Mutations in a nanobody designed against CD209 antigen-like protein C

The target was CD209 antigen-like protein C from sharks (Selachii), possibly a single domain of it: MGLPCPQDGLYYFSSHTASWEEAQRFCKLLNADLVVINSSEEKKYLHVDMKNTCWIGLHDSVEEGKWHWVDGTDYDSTVKFWRSGQPNGNRNENCAAMTSDGEWHDWPCSSRHRLICEKSV

The starting nanobody, numbered sequentially rather than by an antibody scheme, was: QVQLQESGGGLVQAGGSLRLSCAASGTLFRLYVFGWYRQAPGKERELVAGITSNGKTAYADSVKSRFTISRDNAKNTVYLQMNSLKPEDTAVYYCAALRLTYNSILYWGQGTQVTVSS

The two are predicted to dock like this:
């Protein structure tokens, strides 16, 4: 049965934690990726269902300061929801998570957070 | 609907091995991605390993090369072979079944205790 979806996607909100790399590997088992946030509407939808800081599909681990969405969506053309003063250019914090206030913060990729997987339909 | 029952937990010395089993009842076993998770006291539940219906696997970095997840579709059973156990592996281990749909459904087992003594 088809249900209306604001972004034509399927989401899984984990009740478990993982490092960023582990989280993305898990999402890939579901034929999904860590979530890519394309709009303020999508961010608001995700934030309502969140209870903890969650990894999102955004990283600059290839080149510091050059952020990439895991699905290849162009970062420069998408809306950004960084916490004020973020990203701060810390070379050890190469992965992004959305915190409980709905803003993004960069973290060490080895940090353990819950995760949101998204599968496009 | 899927019901999951873990077994095979227990007390083991560091360096030892255990094999956990997760018996699944209900229909459509082969449509689910299965995983093993663990939760130590005072910590959040964490992914240990996952396996797809066609046998693709993923592991937490902390258990990679020491743990092996497998599934037997004929017996509706998922296994976790745990070798080279460390005290840090002490936790309640849970089996879970997940299918990502528009109403993503996650089923949990009741858990089995693994205690690794030094």
């Amino acid at each position: 049965m088809g249900l209306p979806c604001p972004q034509d996607g399927l989401y899984y909100f984990s009740s478990h934690t993982a490092s960023w790399e582990e989280a993305q590997r898990f999402c890939k088992l579901l034929n999904a990726d860590l979530v890519v946030i394309n709009s303020s509407e999508e961010k608001k939808y995700l934030h309502v269902d969140m209870k903890n800081t969650c990894w999102i599909g955004l990283h600059d681990s290839v080149e510091e300061g050059k952020w990439h969405w895991v699905d290849g969506t162009d970062y420069d053309s998408t809306v950004k929801f960084w916490r004020s003063g973020q990203p701060n250019g810390n070379r050890n914090e190469n992965c992004a998570a959305m915190t409980s206030d709905g803003e993004w913060h960069d973290w060490p990729c080895s940090s353990r957070h819950r995760l949101i997987c998204e599968k496009s339909v | 609907q899927v019901q999951l029952q873990e077994s095979g937990g227990g007390l083991v010395q560091a360096g030892g091995s255990l094999r956990l089993s997760c018996a699944a009842s209900g229909t459509l076993f082969r449509l689910y991605v299965f995983g093993w998770y663990r939760q130590a006291p005072g910590k959040e539940r964490e992914l240990v390993a996952g396996i797809t219906s066609n046998g693709k696997t993923a592991y937490a970095d902390s258990v990679k090369s020491r743990f092996t997840i497998s599934r037997d579709n004929a017996k509706n059973t998922v296994y976790l072979q745990m070798n080279s156990l460390k005290p840090e592996d002490t936790a309640v281990y849970y089996c879970a079944a997940l299918r990502l749909t528009y109403n993503s459904i996650l089923y949990w087992g009741q858990g089995t205790q693994v205690t690794v003594s030094s």

All structures and effects described here were computational predictions, and none was tested in the laboratory.

In round 1, adding G50N+Y102K to the starting template was predicted to weaken binding. The binder's Gly50 (CDR2) had only grazed target Leu29, and its Tyr102 (CDR3) target Leu10. Both mutations put polar groups near hydrophobic residues, but the variant could not be placed reliably, so the cause remained uncertain.

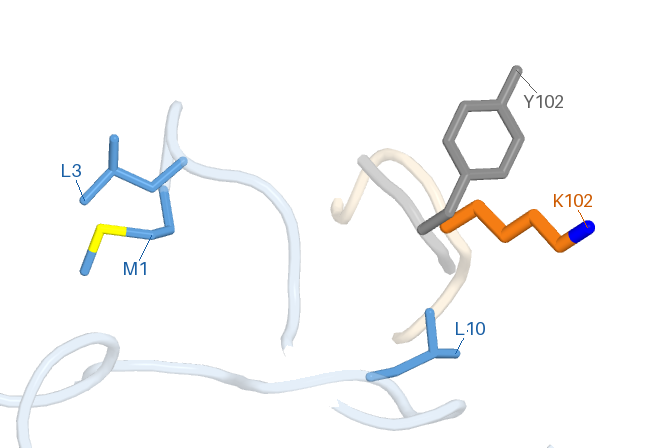
Y102K is shown with target Met1, Leu3 and Leu10, with the old side chain in gray, the new one in orange and target residues in blue. Here and below, any dashes link polar atoms that lie close in one sampled model; only those that persist from model to model count as bonds in the text.

In round 2, T52N+T57I amounted to a large predicted improvement. Like the threonine before it, CDR2 Asn52 packed against target Leu29, but it also hydrogen-bonded to that residue's backbone, plausibly helped by the longer reach of its amide. Binder position 57 stayed peripheral, while CDR1 Val33 gained contact with the same leucine. This variant became the template.

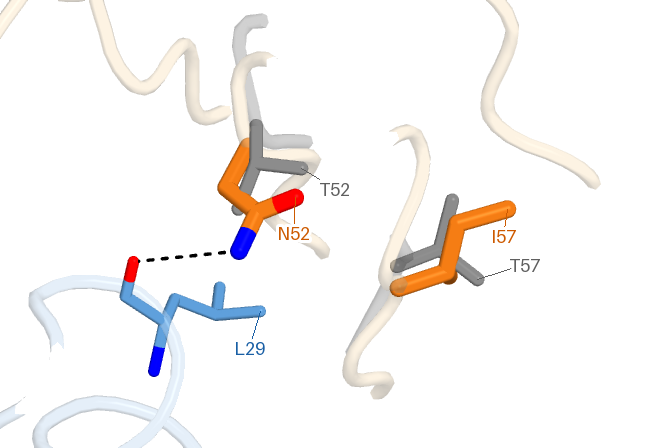
T52N+T57I is shown with target Leu29.

The predicted outcome of G50A+L100T+Y102T in round 3 was a large loss of binding. Binder Ala50 reached target Phe26, but CDR3 Leu100 had packed against target Leu10, Leu30 and Lys119, and threonine kept only the Leu30 packing, adding a backbone hydrogen bond to Lys119. Binder Thr102 also gave up tyrosine's packing on target Leu10. Reduced hydrophobic coverage probably outweighed the gains.

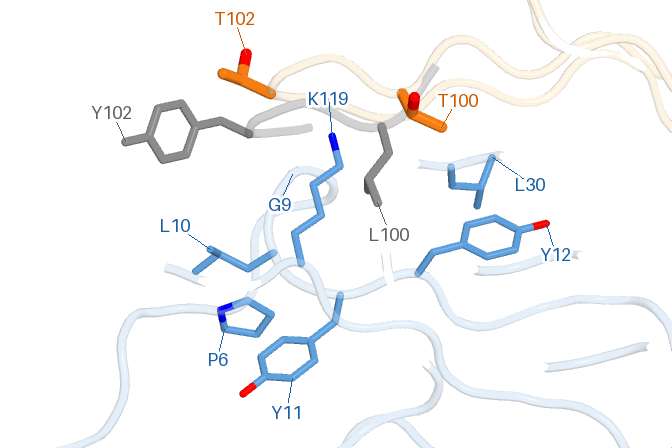
L100T+Y102T is shown with target residues including Leu10, Tyr12, Leu30 and Lys119.

In round 4, introducing N52G+I57V was expected to make binding weaker. Without a side chain, binder position 52 lost both its packing and its hydrogen bond to target Leu29. Binder position 57 remained marginal, making the loss of asparagine the likelier cause.

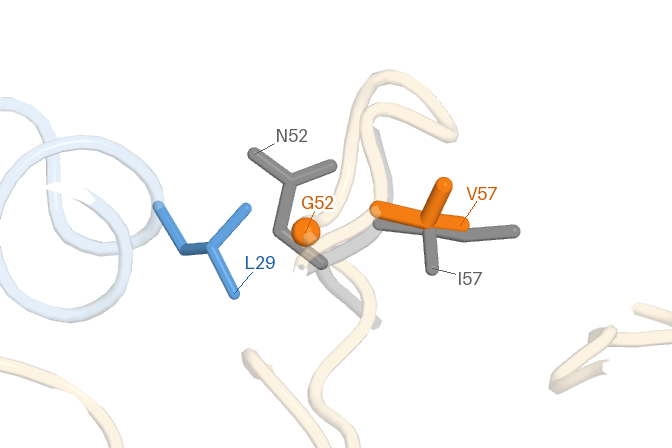
N52G+I57V is shown beside target Leu29.

Round 5, Y59P+L98V, was a predicted setback. CDR2 Pro59 lacked the backbone hydrogen bond that tyrosine had made to target Arg25. In CDR3, the shorter Val98 kept target Tyr12 but no longer packed on Phe26 or Leu30. Framework Glu44 and Arg45 also lost their links to target Thr17, and Glu44 its salt bridge to target Arg114. Either mutation could have been responsible.

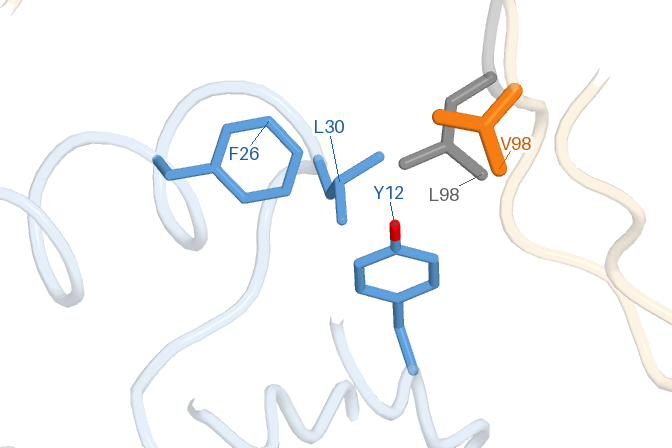
L98V is shown with target Tyr12, Phe26 and Leu30.

The computed outcome of G50I+L106I in round 6 was a large loss of binding. Binder Ile50 packed against target Phe26 and Leu29, but binder Val33, Asn52 and Lys56 all stopped packing on Leu29, suggesting that the branched side chain displaced its neighbors. CDR3 position 106 only brushed target Tyr12 before and after.

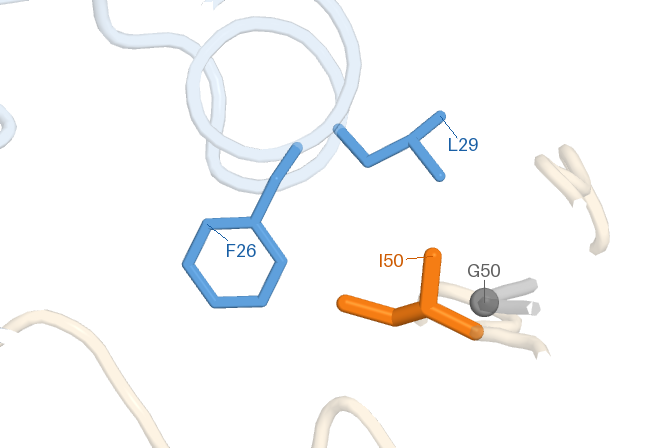
G50I is shown with target Phe26 and Leu29.

In round 7, adding G50W+S104Q was predicted to make binding much weaker. No dependable complex emerged. CDR3 Ser104 had lain at the edge of target Tyr11 and Tyr12, and glutamine's effect there was unknown. Tryptophan at binder position 50 may have been too bulky to fit against the target helix bearing Leu29.

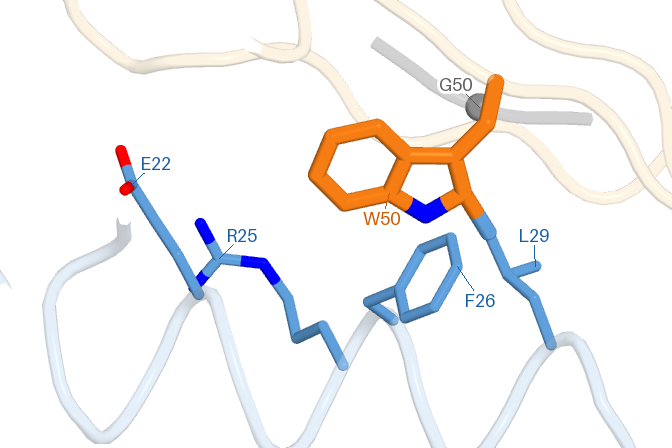
G50W is shown with target Glu22, Arg25, Phe26 and Leu29.

Round 8, G50Y+L100D, was a large setback in the modelling. The binding position was again unresolved. Binder Tyr50 could have crowded the helix, while Asp100 put a charge where leucine had covered target Leu10 and Leu30. Either might have sufficed.

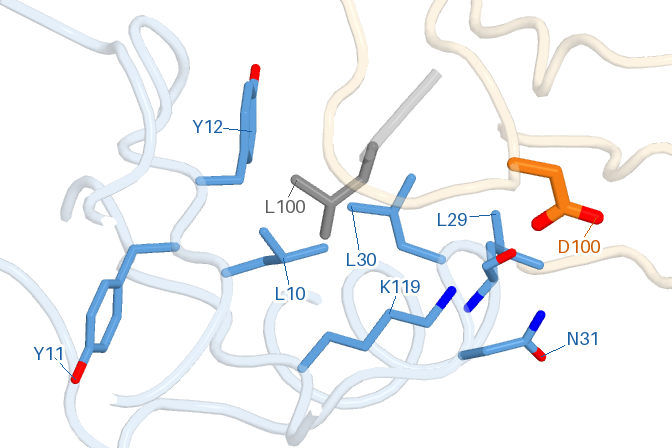
L100D, laid onto the template's pose, is shown with target residues including Leu10, Leu30 and Lys119.

In round 9, the expected result of V33L+I57W+Y102L was a loss of binding. Binder Leu33 still packed on target Leu29 and Leu30, Leu102 retained target Leu10, and Trp57 stayed peripheral. Elsewhere, binder Lys56 and Leu98 lost target Leu29 and Phe26, respectively, while the framework gained packing on target His16 and Glu22. These mixed changes did not single out a cause.

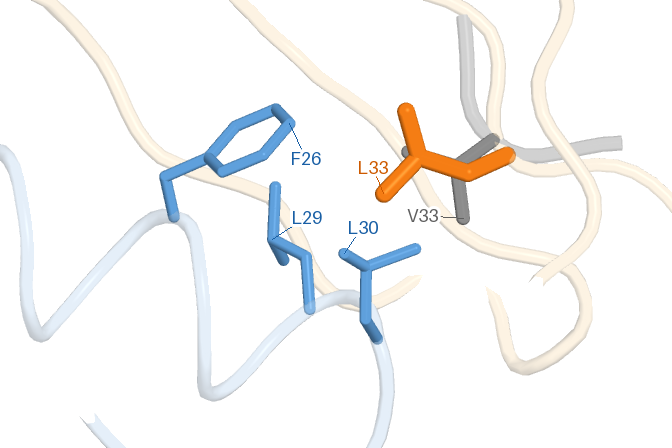
V33L is shown with target Phe26, Leu29 and Leu30.

In round 10, adding L98I+S104V was predicted to tighten binding. Binder Val104 packed against Leu10 and Tyr12 on a target strand, a hydrophobic surface that serine had scarcely used. Binder Leu100 gained a backbone hydrogen bond to target Lys119. These gains apparently offset binder Ile98 keeping only target Leu30 and binder Tyr102 slipping off target Leu10. Both mutations entered the template.

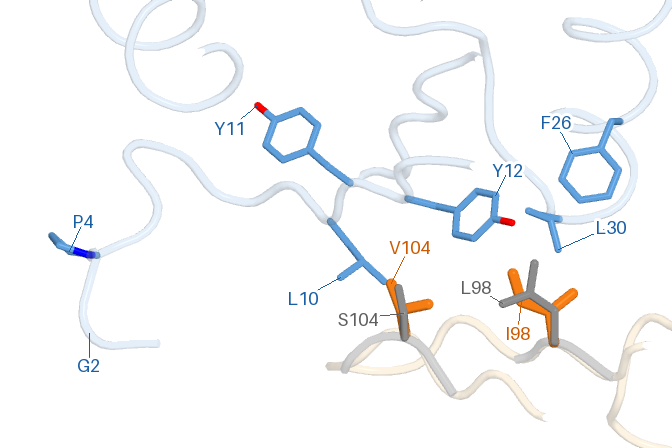
L98I+S104V is shown with target residues including Leu10, Tyr12, Phe26 and Leu30.

Round 11, A58V+R99Q+T101I, was a neutral change by prediction. CDR2 Val58 packed on target Arg25 and Leu29 as alanine had. In CDR3, position 99 had no lasting contact and position 101 stayed marginal. Binder Lys56 and Val104 lost packing on target Leu29 and Leu10, respectively, at no evident cost. The template was retained.

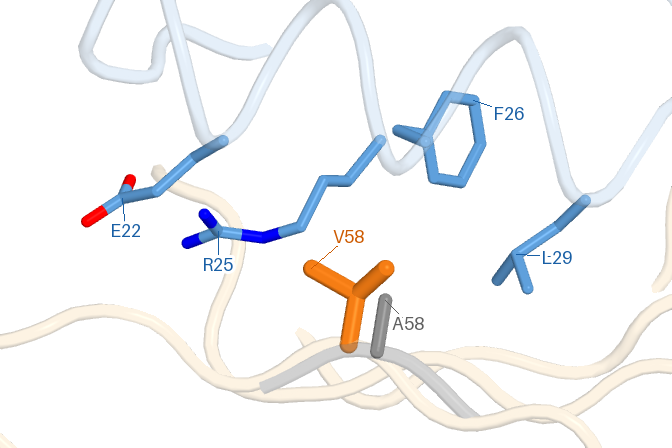
A58V is shown with target Glu22, Arg25, Phe26 and Leu29.

The modelled outcome of I57T+T101I in round 12 was no real change in binding, and the template again stayed. Binder position 57 still skimmed target Leu29, and position 101 target Leu10 and Val121. That the threonine could be restored without apparent penalty suggested that Asn52 had supplied the gain in round 2.

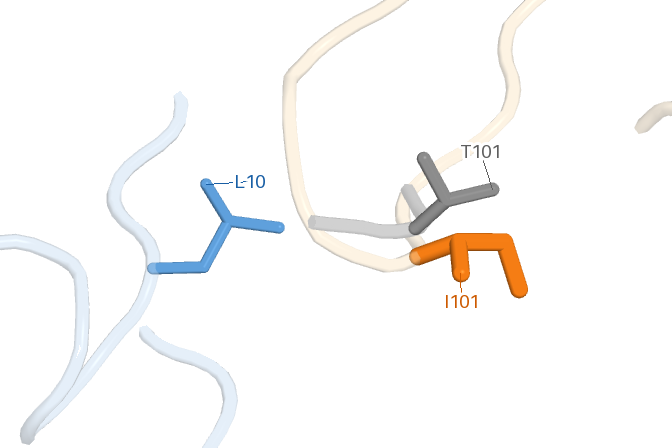
T101I is shown beside target Leu10.

In round 13, introducing G50M+I98W was expected to weaken binding greatly. Binder Met50 packed on target Phe26, Leu29 and Leu30, and Trp98 kept target Leu30 while packing on and hydrogen-bonding to Tyr12. However, binder Asn52 lost its hydrogen bond to target Leu29, and framework Leu47 its backbone bond to target Thr17. The added bulk may have shifted the binder, so the new contacts did not translate into a better fit.

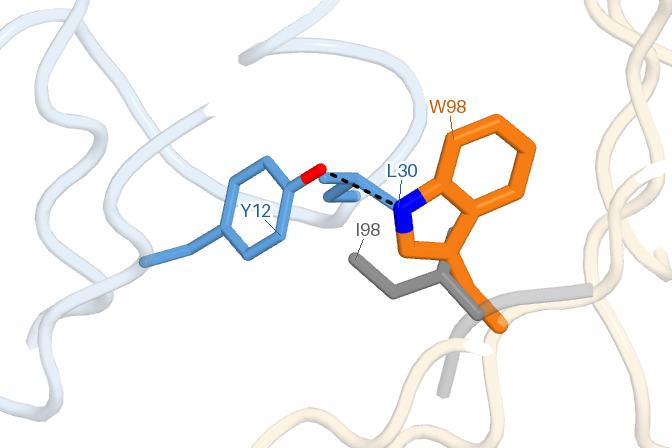
I98W is shown with target Tyr12 and Leu30.

Round 14, V33M+N52T+L106Y, was a large predicted setback. No trustworthy docking arrangement was found. The reversion removed the binder amide that had bonded to target Leu29, while Met33 and Tyr106 added bulk near target Leu30 and Tyr12, respectively. Their effects could not be separated.

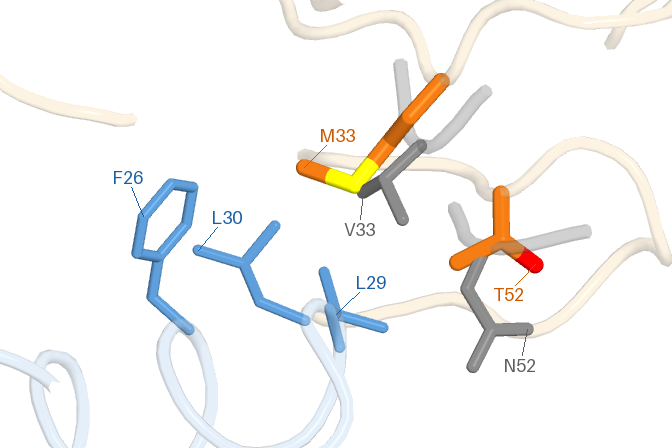
V33M+N52T is shown with target Phe26, Leu29 and Leu30.

The predicted outcome of G50P+Y102H+L106V in round 15 was a gain in binding. Binder Pro50 packed on target Phe26 and Leu29, Val106 made firmer contact with target Tyr12 than leucine had, and position 102 remained peripheral. Framework Leu47 gained target His16, Ala18 and Glu22, although binder Val33 and Lys56 lost their packing on target Leu29 and Asn52 its hydrogen bond. Proline's compact, rigid ring may have suited this site, but no mutation was tested alone. All three entered the template.

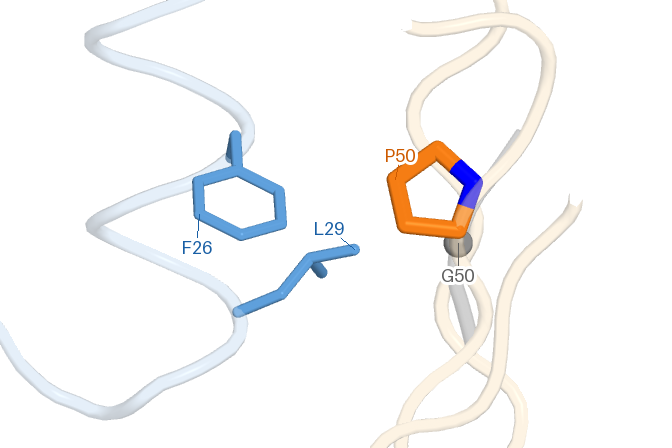
G50P is shown with target Phe26 and Leu29.

In round 16, adding P50E+L100N was predicted to make binding far weaker. The complex could not be modelled with confidence. Binder Pro50 had covered target Phe26 and Leu29, and Leu100 had spanned target Leu10, Tyr12, Leu30 and Lys119. Burying charged or polar groups against these largely hydrophobic surfaces was probably costly.

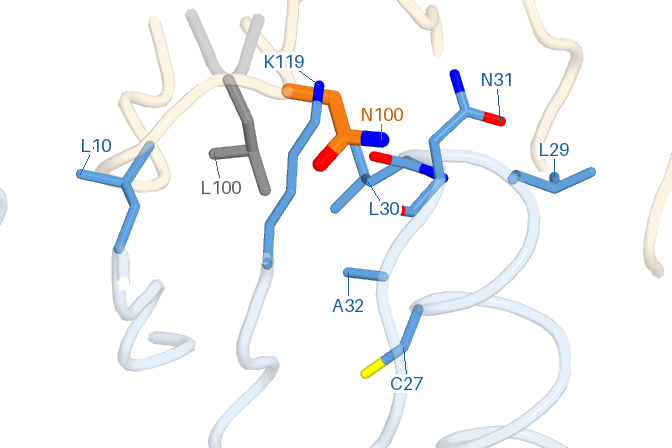
L100N, laid onto the template's pose, is shown with target residues including Leu10, Leu30 and Lys119.

Round 17, I51F+A58V, was a large computed setback. No reliable binding geometry was obtained. A58V had been tolerated in round 11, albeit on an earlier template, which pointed tentatively to I51F. CDR2 Ile51 had hardly contacted target Leu29, so phenylalanine may instead have disturbed the loop itself.

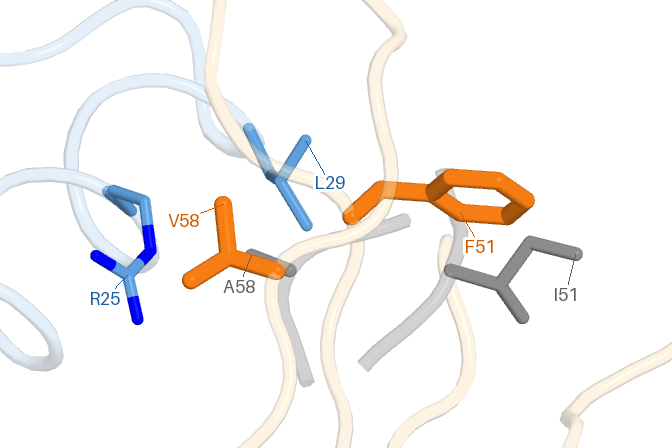
I51F+A58V, laid onto the template's pose, is shown with target Arg25 and Leu29.

The best design came from round 15 and carried G50P+T52N+T57I+L98I+Y102H+S104V+L106V. It had a confidently modelled interface and was predicted to bind far better than the start. Its sequence was: QVQLQESGGGLVQAGGSLRLSCAASGTLFRLYVFGWYRQAPGKERELVAPINSNGKIAYADSVKSRFTISRDNAKNTVYLQMNSLKPEDTAVYYCAAIRLTHNVIVYWGQGTQVTVSS

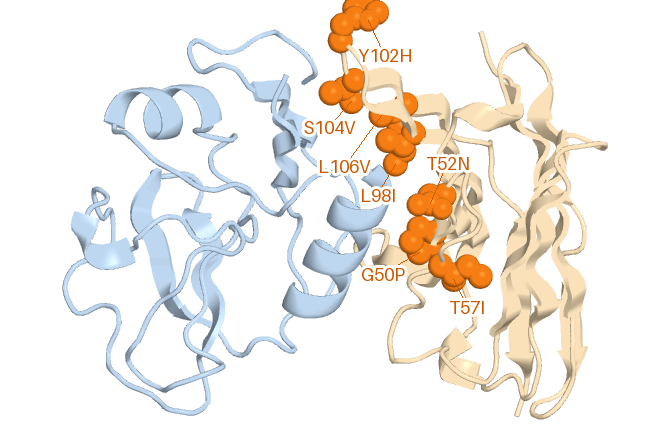
The final complex is shown with the target in pale blue, the binder in pale orange and side chains that differ from the start as orange spheres.

Overall, the predictions favored compact hydrophobic side chains against the target's helical Phe26, Leu29 and Leu30 and the adjacent strand residues Leu10 and Tyr12. Binder Val33, Pro50 and Ala58 covered the helix, Ile98 and Leu100 bridged helix and strand, and Val104 and Val106 covered the strand. Asparagine was favored at binder position 52, although its hydrogen bond did not persist. The framework supplied Tyr37 packing on target His16, Leu47 packing on His16 and Phe26, and backbone bonds from Arg45 and Leu47 to target Thr17. Binder Glu44, Glu46 and Asp61 formed salt bridges with target Arg114, Arg112 and Arg25, respectively, and the backbone of binder Tyr59 also bonded to Arg25.

Binder positions 57, 99 and 101 appeared tolerant. The predictions disfavored polar replacements for Leu100, added bulk at positions 33, 51 and 98, and every replacement for Gly50 tried except proline, even alanine. Because mutations were always combined, these preferences remained inferences.